Engineer: The target is a carbon monoxide dehydrogenase from Alphaproteobacteria, or perhaps one domain of it. The binder is a nanobody of 126 residues, and both chains are numbered straight along the sequence.
Target sequence: MKIEGEFEVEAPRSEVWDRIRDPQVMGACIPGCEAVEQVDDMAYRANISVKVGPIKARFNLLVEVLEERPEHTILSRTSGEEGTRASVVTSDNVVRLCDTDSGGTRVDYAADVSVTGRLGKFGLGIFRKKADQLAAQFVENFRARLGVTA
Starting binder sequence: DVQLVESGGGLVQAGGSLRVSCAASGRTLNEYTMGWFRQAPGKEREFVAAIHWLFGSTYYADSVKGRFTISRDSAKNTVYLQMNSLKPEDTAVYYCAAKDWIGGDWVTNPDDVDYWGQGTQVTVSS

Predicted starting complex, target first:
């Protein structure tokens, strides 16, 4: 399931990059994120709880930065499980930053998410709607944090 | 710029195997999905297979699953399509394609492809 979108923020690319690369900032913007632990410069763990209708899921995720071009692109892989190995989640992710004409930053993102096991037995359409909702809320939260710095 | 050069096409009898290659010029491919489309006479260009350069994720059309294998060699900037158990209906011009992973569907719409090769003919005789 490919999830993609774009948004703009009124902050220079260097500031946006510093925030996206900070796991504590990213964790604070992700709805349902309960804990973030940095493993090393290029990896962190996150615990995230979500509800999709009657379905409740808690994920233990590892995010690994596989390659980056500072202030431009991050390619990462998210992996982990929901429950006690009831579901397995993987995601291949790209985030790209570009300057806007007004001195801000355009953020383009894409993720190819795969889920197997208990949650994988549900239709992907249900998870797509929730993923879009979480992405929109992330964007709102992220913009608010950058606006506080303005 | 990405420039794509295919090679390895030819004539092969049904049930046989063939490998086509696509060499990419000079640029890092890490943000790209690369793959193959094909076009038989009188038909639309159709998706065959794709691989994300960095992530290694692969995608196949249902018509080729289990028979075709896509792979890459990072040292040579080359994508391979190994075609086994070939059928006369696999006869087509095979086009190498590269698409930025962000934007559009990565595999299904030829209009979203950013770079095309000139194609290589594969002919499967009965």
């Amino acid at each position: 399931m490919k999830i993609e979108g774009e948004f703009e923020v009124e902050a220079p690319r260097s500031e946006v990059w510093d925030r996206i690369r900070d796991p504590q900032v990213m964790g604070a913007c992700i709805p349902g994120c309960e804990a973030v632990e940095q493993v090393d410069d290029m990896a962190y763990r996150a615990n995230i709880s979500v509800k999709v209708g009657p379905i409740k899921a808690r994920f233990n995720l590892l995010v690994e930065v596989l390659e980056e071009r500072p202030e431009h692109t991050i390619l990462s892989r998210t992996s982990g499980e929901e429950g006690t190995r009831a579901s397995v989640v993987t995601s291949d992710n790209v985030v790209r930053l570009c300057d806007t004409d007004s001195g801000g930053t355009r953020v383009d993102y894409a993720a190819d998410v795969s889920v197997t096991g208990r949650l994988g037995k549900f239709g992907l359409g249900i998870f797509r709607k929730k993923a879009d909702q979480l992405a929109a809320q992330f964007v709102e939260n992220f913009r608010a944090r950058l606006g506080v710095t303005a | 710029d990405v420039q794509l050069v295919e090679s390895g096409g030819g004539l092969v009898q049904a049930g046989g195997s063939l490998r086509v290659s696509c060499a990419a010029s000079g640029r890092t491919l890490n943000e790209y999905t690369m793959g193959w489309f094909r076009q038989a006479p009188g038909k639309e260009r159709e998706f065959v297979a794709a691989i994300h350069w960095l992530f290694g994720s692969t995608y196949y059309a249902d018509s080729v699953k289990g028979r075709f294998t896509i792979s890459r060699d990072s040292a040579k900037n080359t994508v391979y399509l190994q075609m086994n158990s070939l059928k006369p209906e696999d006869t087509a011009v095979y086009y190498c394609a590269a698409k930025d992973w962000i934007g559009g569907d990565w595999v299904t719409n030829p209009d979203d492809v950013d770079y095309w090769g000139q194609g290589t003919q594969v002919t499967v005789s009965s």
What does the binding site look like?

Analyst: It is a patch of neighbouring strands with mixed chemistry. Target residues L66, L75, V94 and A110 offer greasy surface. Around them sit positive charges (K2, R69, R77, R96) and negative ones (E4, E67, D92, D108, D112). Structures and outcomes alike are computed by a model here, and nothing is measured.

Engineer: How does the starting nanobody, our first baseline, meet that patch?

Analyst: With all three CDR loops. In the predicted pose, CDR1 places E31 in salt bridges with target R69 and R96, while N30 hydrogen-bonds to E67. In CDR2, L54 rests on L75, F55 covers L66, L75, D92 and V94, S57 hydrogen-bonds to D92, and Y59 to D112. In CDR3, D100 pairs with R96, W101 spreads over D92 to V94 and A110 to D112, I102 sits against V94, R96 and D108, and the backbone of G103 reaches E4.

Engineer: The first design joins E31S in CDR1 to I102M in CDR3. How does it do?

Analyst: It scores far below the baseline, which stays as it is. Binder E31 held R69 and R96 and touched T73, while I102 lay on V94, R96 and D108. The model finds no reliable placement for the variant, so its new contacts can't be read. Serine has no charge to offer two arginines, which may contribute, but the pair isn't separated.

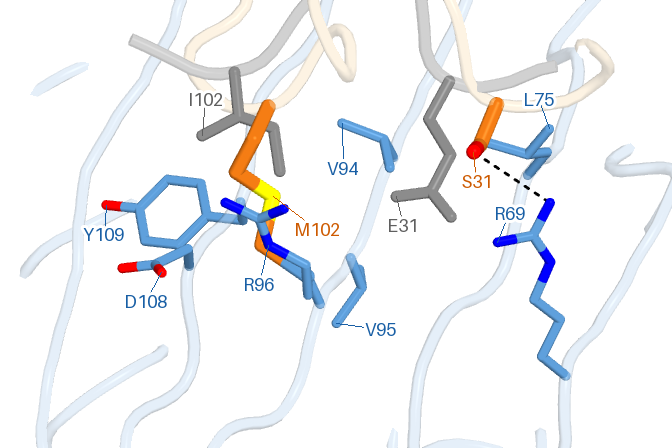
E31S and I102M in close-up, with old side chains gray, new ones orange and target residues blue, including R69, V94, R96 and D108. Each close-up shows one of several predicted models, with close polar atoms joined by dashes; the description keeps to bonds found in a majority of the models.

Engineer: Next is N30D+W101F, one change in CDR1 and one in CDR3. What happens?

Analyst: This design scores above the baseline and replaces it. Binder N30 bonded to E67; D30 now sits near that like charge but gains a salt bridge with R69. F101 keeps the backbone hydrogen bond to K2 and still covers D92, V94, A110 and D112, giving up N93 and A111 while touching K2's side chain. The new charge pair plausibly helps, though the two changes can't be credited separately.

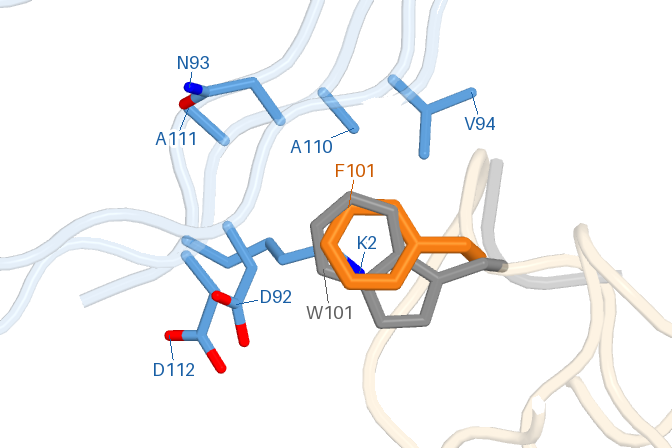
W101F in close-up, with target residues K2, D92, N93, V94, A110, A111 and D112.

Engineer: On that new baseline, S57A trims a CDR2 side chain. Where does it land?

Analyst: Far below the baseline, so S57 stays. The serine hydrogen-bonds to target D92, and alanine cannot do that through its side chain. That lost polarity is a likely reason, although the variant has no dependable pose to confirm it.

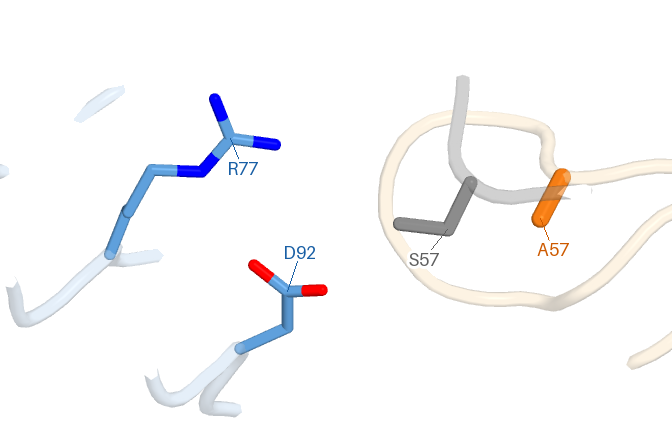
S57A in close-up, with target residues R77 and D92.

Engineer: What about E31Y+G103L, in CDR1 and CDR3?

Analyst: It scores far below the baseline and is not kept. E31 bridges R69 and R96 and also hydrogen-bonds to T73; G103 gives E4 a backbone hydrogen bond. The prediction offers no trustworthy pose for Y31 or L103. Tyrosine lacks the negative charge those arginines can pair with, a plausible cost, but the leucine's share is unknown.

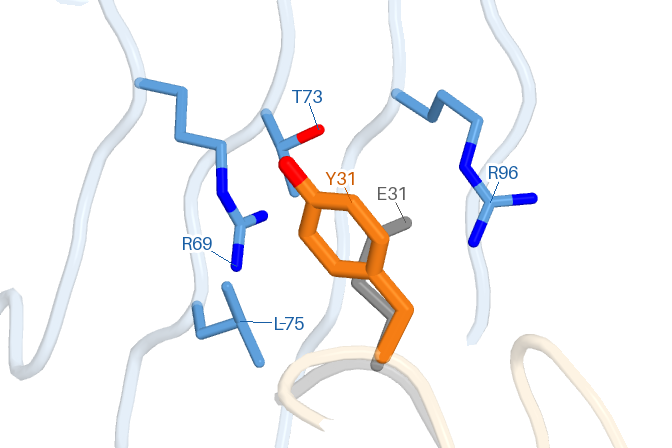
E31Y laid onto the earlier design's pose, with target residues R69, T73, L75 and R96.

Engineer: V113A is a change in the binder's CDR3. Does shortening that valine matter?

Analyst: The design scores above the baseline and becomes the new one. The contacts don't explain why: neither V113 nor A113 steadily touches the target, and the backbone hydrogen bond from G104 to K2 even disappears. Any benefit would have to come from something the contacts don't show.

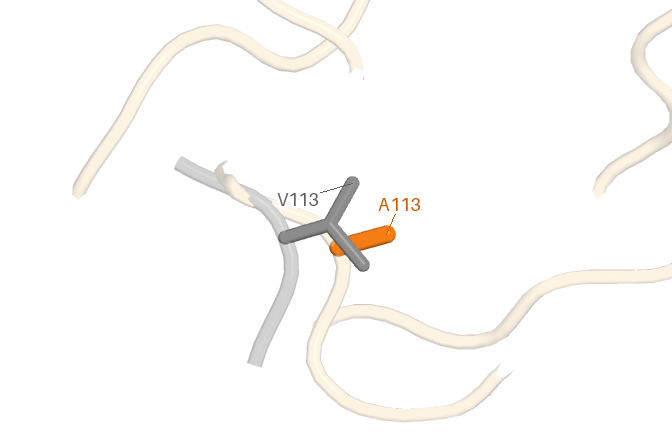
V113A in close-up, with no target residue near enough to be drawn.

Engineer: Now S57K, which puts a long, charged side chain in CDR2. What is the outcome?

Analyst: Far below the baseline, and S57 is retained. In this baseline the serine hydrogen-bonds to both R77 and D92 of the target. Lysine could in principle attract D92, but it is much larger and carries the same charge as R77, which may be why it fares badly. No confident placement shows where it would go.

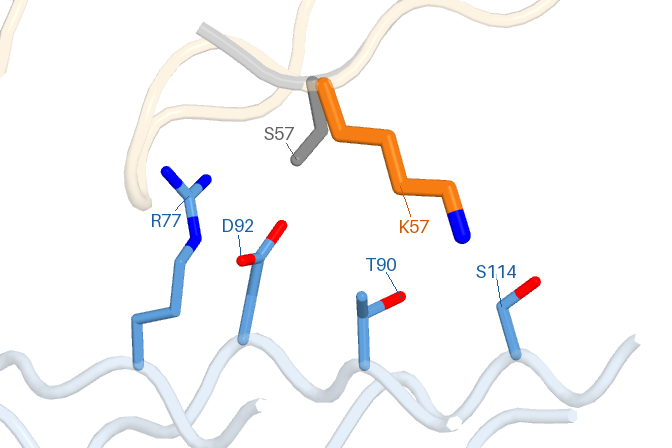
S57K laid onto the earlier design's pose, with target residues R77, T90, D92 and S114.

Engineer: How does F55L+D100G compare, with one change in CDR2 and the other in CDR3?

Analyst: It falls far below the baseline, which carries on unchanged. F55 covers L66, L75, D92, N93 and V94, and its backbone bonds to R77; D100 forms a salt bridge with R96. Leucine is greasy but not aromatic, and glycine has no charge. Either loss could hurt, and with no dependable pose the two can't be weighed.

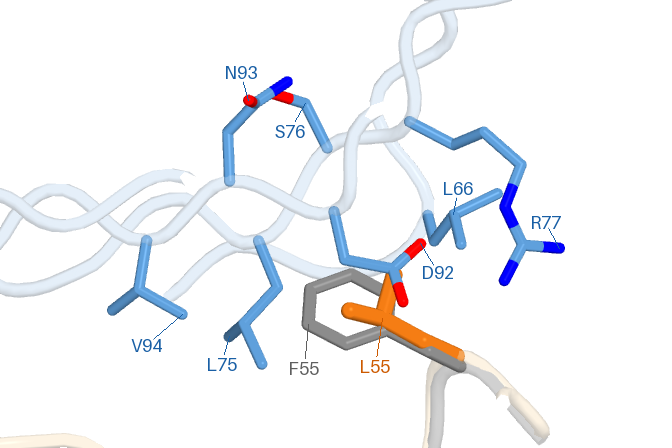
F55L laid onto the earlier design's pose, with target residues L66, L75, S76, R77, D92, N93 and V94.

Engineer: D100E+I102N changes two CDR3 positions. What does the model say?

Analyst: That it scores far below the baseline, so neither change is carried forward. D100 pairs with target R96, and glutamate keeps the charge on a longer arm. I102 lies against V94, R96, D108 and Y109, where asparagine would put a polar group beside the greasy valine. That mismatch is one possible reason, but the model settles on no pose and the pair remains unseparated.

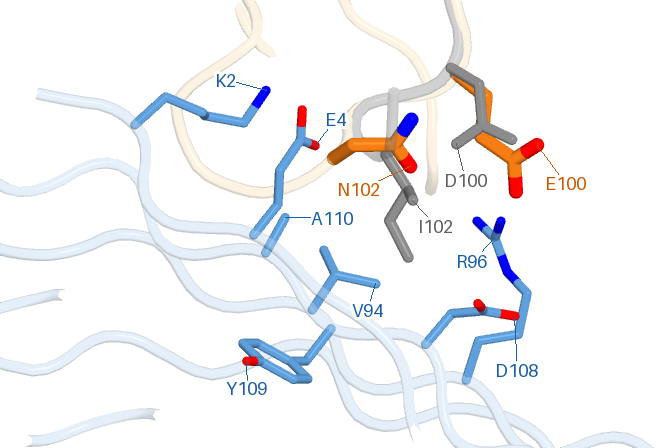
I102N and D100E laid onto the earlier design's pose, with target residues K2, E4, V94, R96, D108, Y109 and A110.

Engineer: F55H stands alone in CDR2. Is a different ring acceptable there?

Analyst: Not by this prediction: the design scores far below the baseline, and F55 remains. The phenylalanine spans L66, L75, D92, N93 and V94. Histidine is also aromatic but more polar, which probably suits the two leucines and the valine less well. Its own contacts can't be read with confidence.

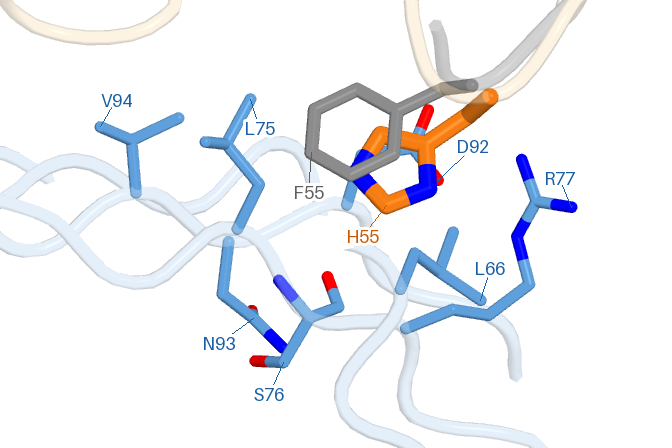
F55H laid onto the earlier design's pose, with target residues L66, L75, S76, R77, D92, N93 and V94.

Engineer: H52R+L54F makes two changes within CDR2. How does that turn out?

Analyst: It scores above the baseline and takes its place. H52 had only a marginal contact with target L75, whereas R52 forms a salt bridge with D112. L54 lay on E67 and L75; F54 keeps both and adds L66. Elsewhere, I102 gains A110 and the backbone of G104 bonds to K2. Added charge pairing and greasy contact fit the gain, but it belongs to the pair.

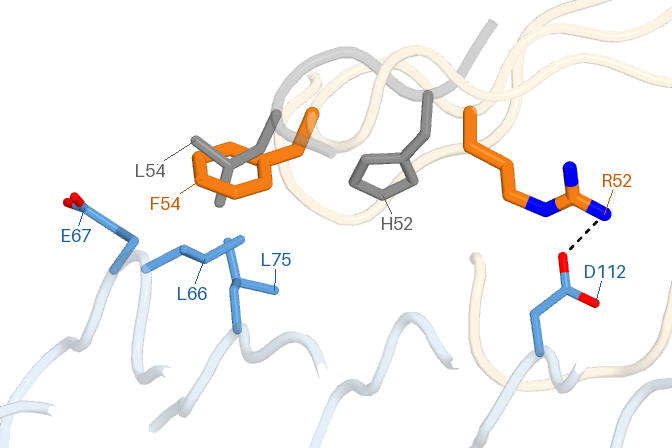
L54F and H52R in close-up, with target residues L66, E67, L75 and D112.

Engineer: G103L now comes by itself in CDR3. What does it do?

Analyst: The design scores below the baseline, a plain drop rather than a large one, and G103 stays. The backbone hydrogen bonds to target E4 from both G103 and G104 are gone, and L103 only grazes K2. Leucine's bulk may disturb this stretch, and its greasy side chain finds little in return.

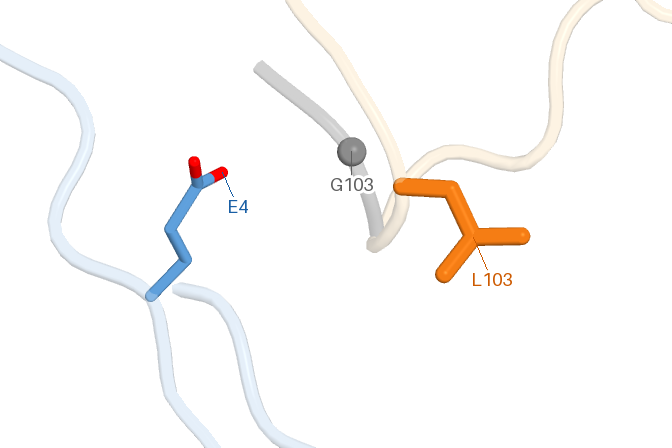
G103L in close-up, with target residue E4.

Engineer: D30G+S57N pairs a CDR1 change with one in CDR2. Where does it score?

Analyst: Far below the baseline, and both original residues stay. D30 makes a salt bridge with target R69, which glycine cannot replace. S57 makes only slight contact with D92 in this baseline, and asparagine is polar but larger. The lost charge is a reasonable suspect; without a reliable pose, the asparagine's part is unclear.

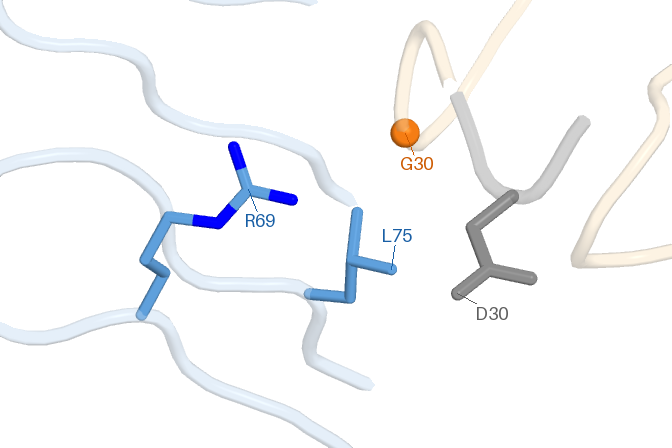
D30G in close-up, with target residues R69 and L75.

Engineer: What of R52Y+F101Y, in CDR2 and CDR3?

Analyst: This one scores far below the baseline and is set aside. R52 holds D112 through a salt bridge, which an uncharged tyrosine cannot do. F101 covers K2, D92, V94, A110 and D112, with a backbone bond to K2; tyrosine keeps the ring but adds a polar group. Losing the charge pair may weigh most, yet nothing isolates it, and the pose is too uncertain to help.

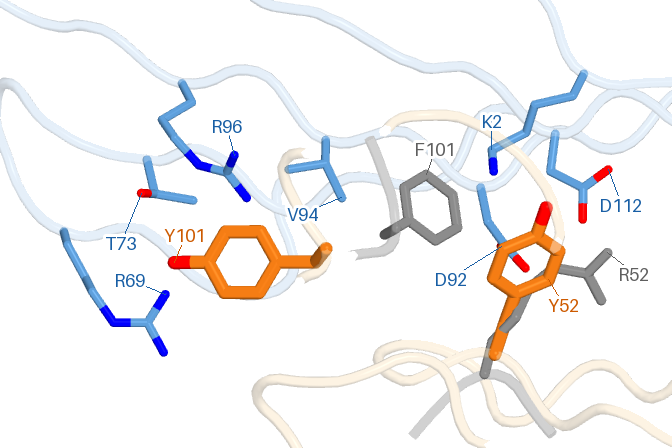
F101Y and R52Y laid onto the earlier design's pose, with target residues K2, R69, T73, D92, V94, R96 and D112.

Engineer: F54L+D100S returns position 54 to its starting residue and alters CDR3. What follows?

Analyst: A score far below the baseline, which is kept. Here the model does show a pose, and it has shifted. L54 touches E67 and E68 rather than L66, E67 and L75, while S100 has no steady contact in place of D100's salt bridge with R96. E31 loses R69 and T73, and R52 loses D112. D30 picks up T73, but binder R27 ends up near the like charge of R96. Weaker charge pairing fits the drop, though the two changes share it.

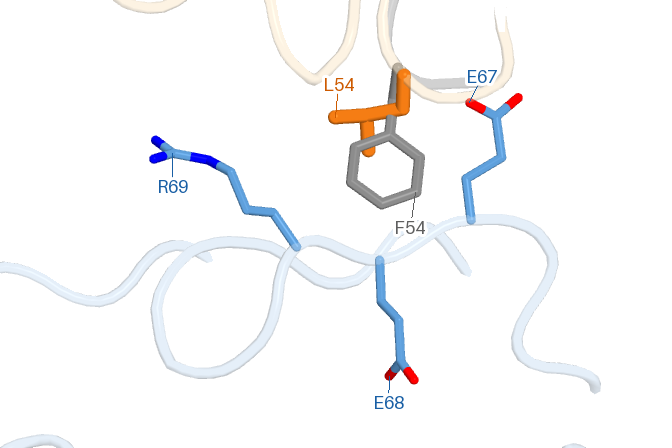
F54L in close-up, the old binder laid onto the new pose, with target residues E67, E68 and R69.

Engineer: F55Y adds just a hydroxyl to the CDR2 ring. Does the model tolerate it?

Analyst: No, it scores far below the baseline, and F55 holds its place. The phenylalanine covers L66, L75, D92 and V94. Tyrosine's extra polar group probably sits poorly against such a greasy surface, but the model gives no firm pose to check.

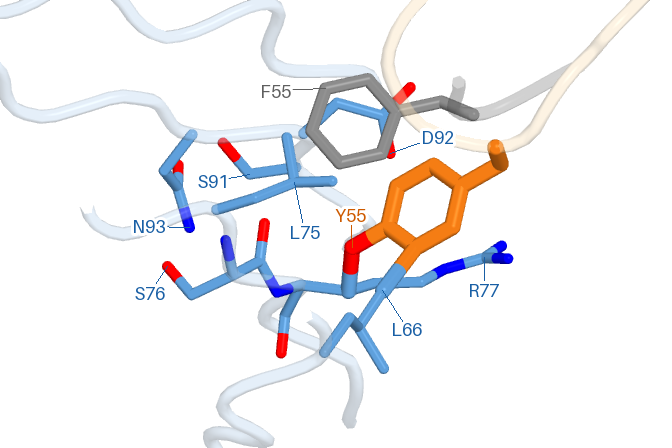
F55Y in close-up, with target residues L66, L75, S76, R77, S91, D92 and N93.

Engineer: And F55I, which swaps the ring for a branched greasy side chain?

Analyst: Also far below the baseline, so it isn't adopted. Isoleucine stays greasy but lacks the flat aromatic face that F55 offers L66, L75 and V94, a likely shortfall. Its actual placement is unresolved.

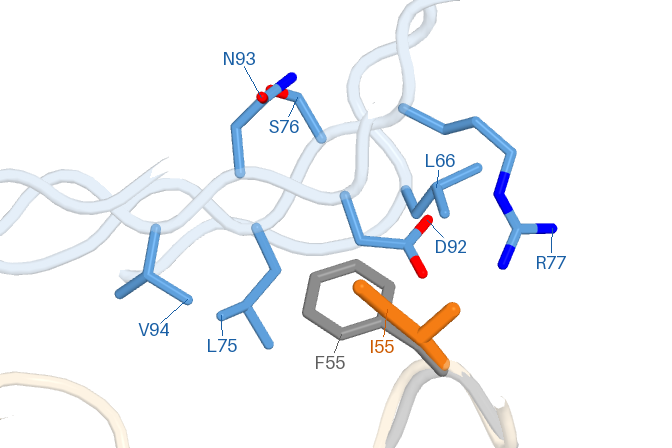
F55I laid onto the earlier design's pose, with target residues L66, L75, S76, R77, D92, N93 and V94.

Engineer: Which design stands as the best overall?

Analyst: The one carrying N30D, W101F, V113A, H52R and L54F. It scores far above the starting nanobody, with a predicted interface of moderate confidence.
Final binder sequence: DVQLVESGGGLVQAGGSLRVSCAASGRTLDEYTMGWFRQAPGKEREFVAAIRWFFGSTYYADSVKGRFTISRDSAKNTVYLQMNSLKPEDTAVYYCAAKDFIGGDWVTNPDDADYWGQGTQVTVSS

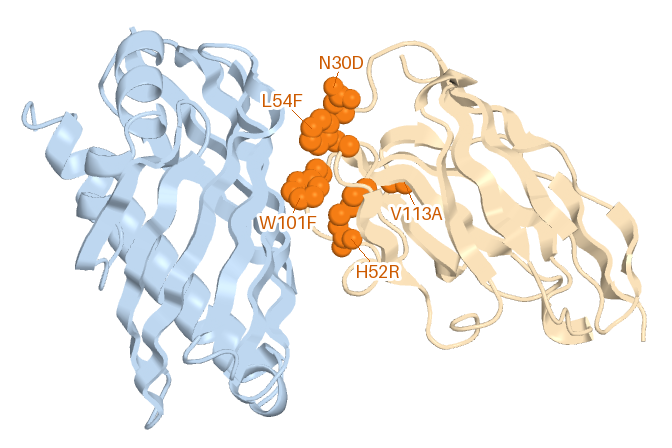
The whole final complex, target pale blue and binder pale orange, with the side chains that differ from the start as orange spheres.

Engineer: So what does this target want from a binder?

Analyst: The predictions favor an aromatic, greasy centre ringed by matched charges. The clearest position is F55, against L66, L75 and V94: histidine, tyrosine and isoleucine each score far below it alone, and leucine does so in a pair. So both the ring and its lack of polarity seem to matter. Phenylalanine at 54 and 101 arrives in better-scoring pairs, which supports it there less firmly.

For charge, the predictions favor acids at 30, 31 and 100, facing R69 and R96, and arginine at 52, facing D112. Every replacement tried at these positions in the improved designs fares badly, but always with a partner change, so each one's weight is uncertain. The same doubt covers I102, where methionine and asparagine fail only in pairs.

Small residues suit two spots. S57 is best left alone, since alanine and lysine each score far lower by themselves. G103 should stay glycine, because leucine alone costs backbone bonds to E4. A113 helps for reasons the contacts don't reveal. What to avoid, then, is polarity or a lost ring at 55, bulk at 103, and giving up charges that face an opposite partner. Whether any of these designs truly binds remains unknown.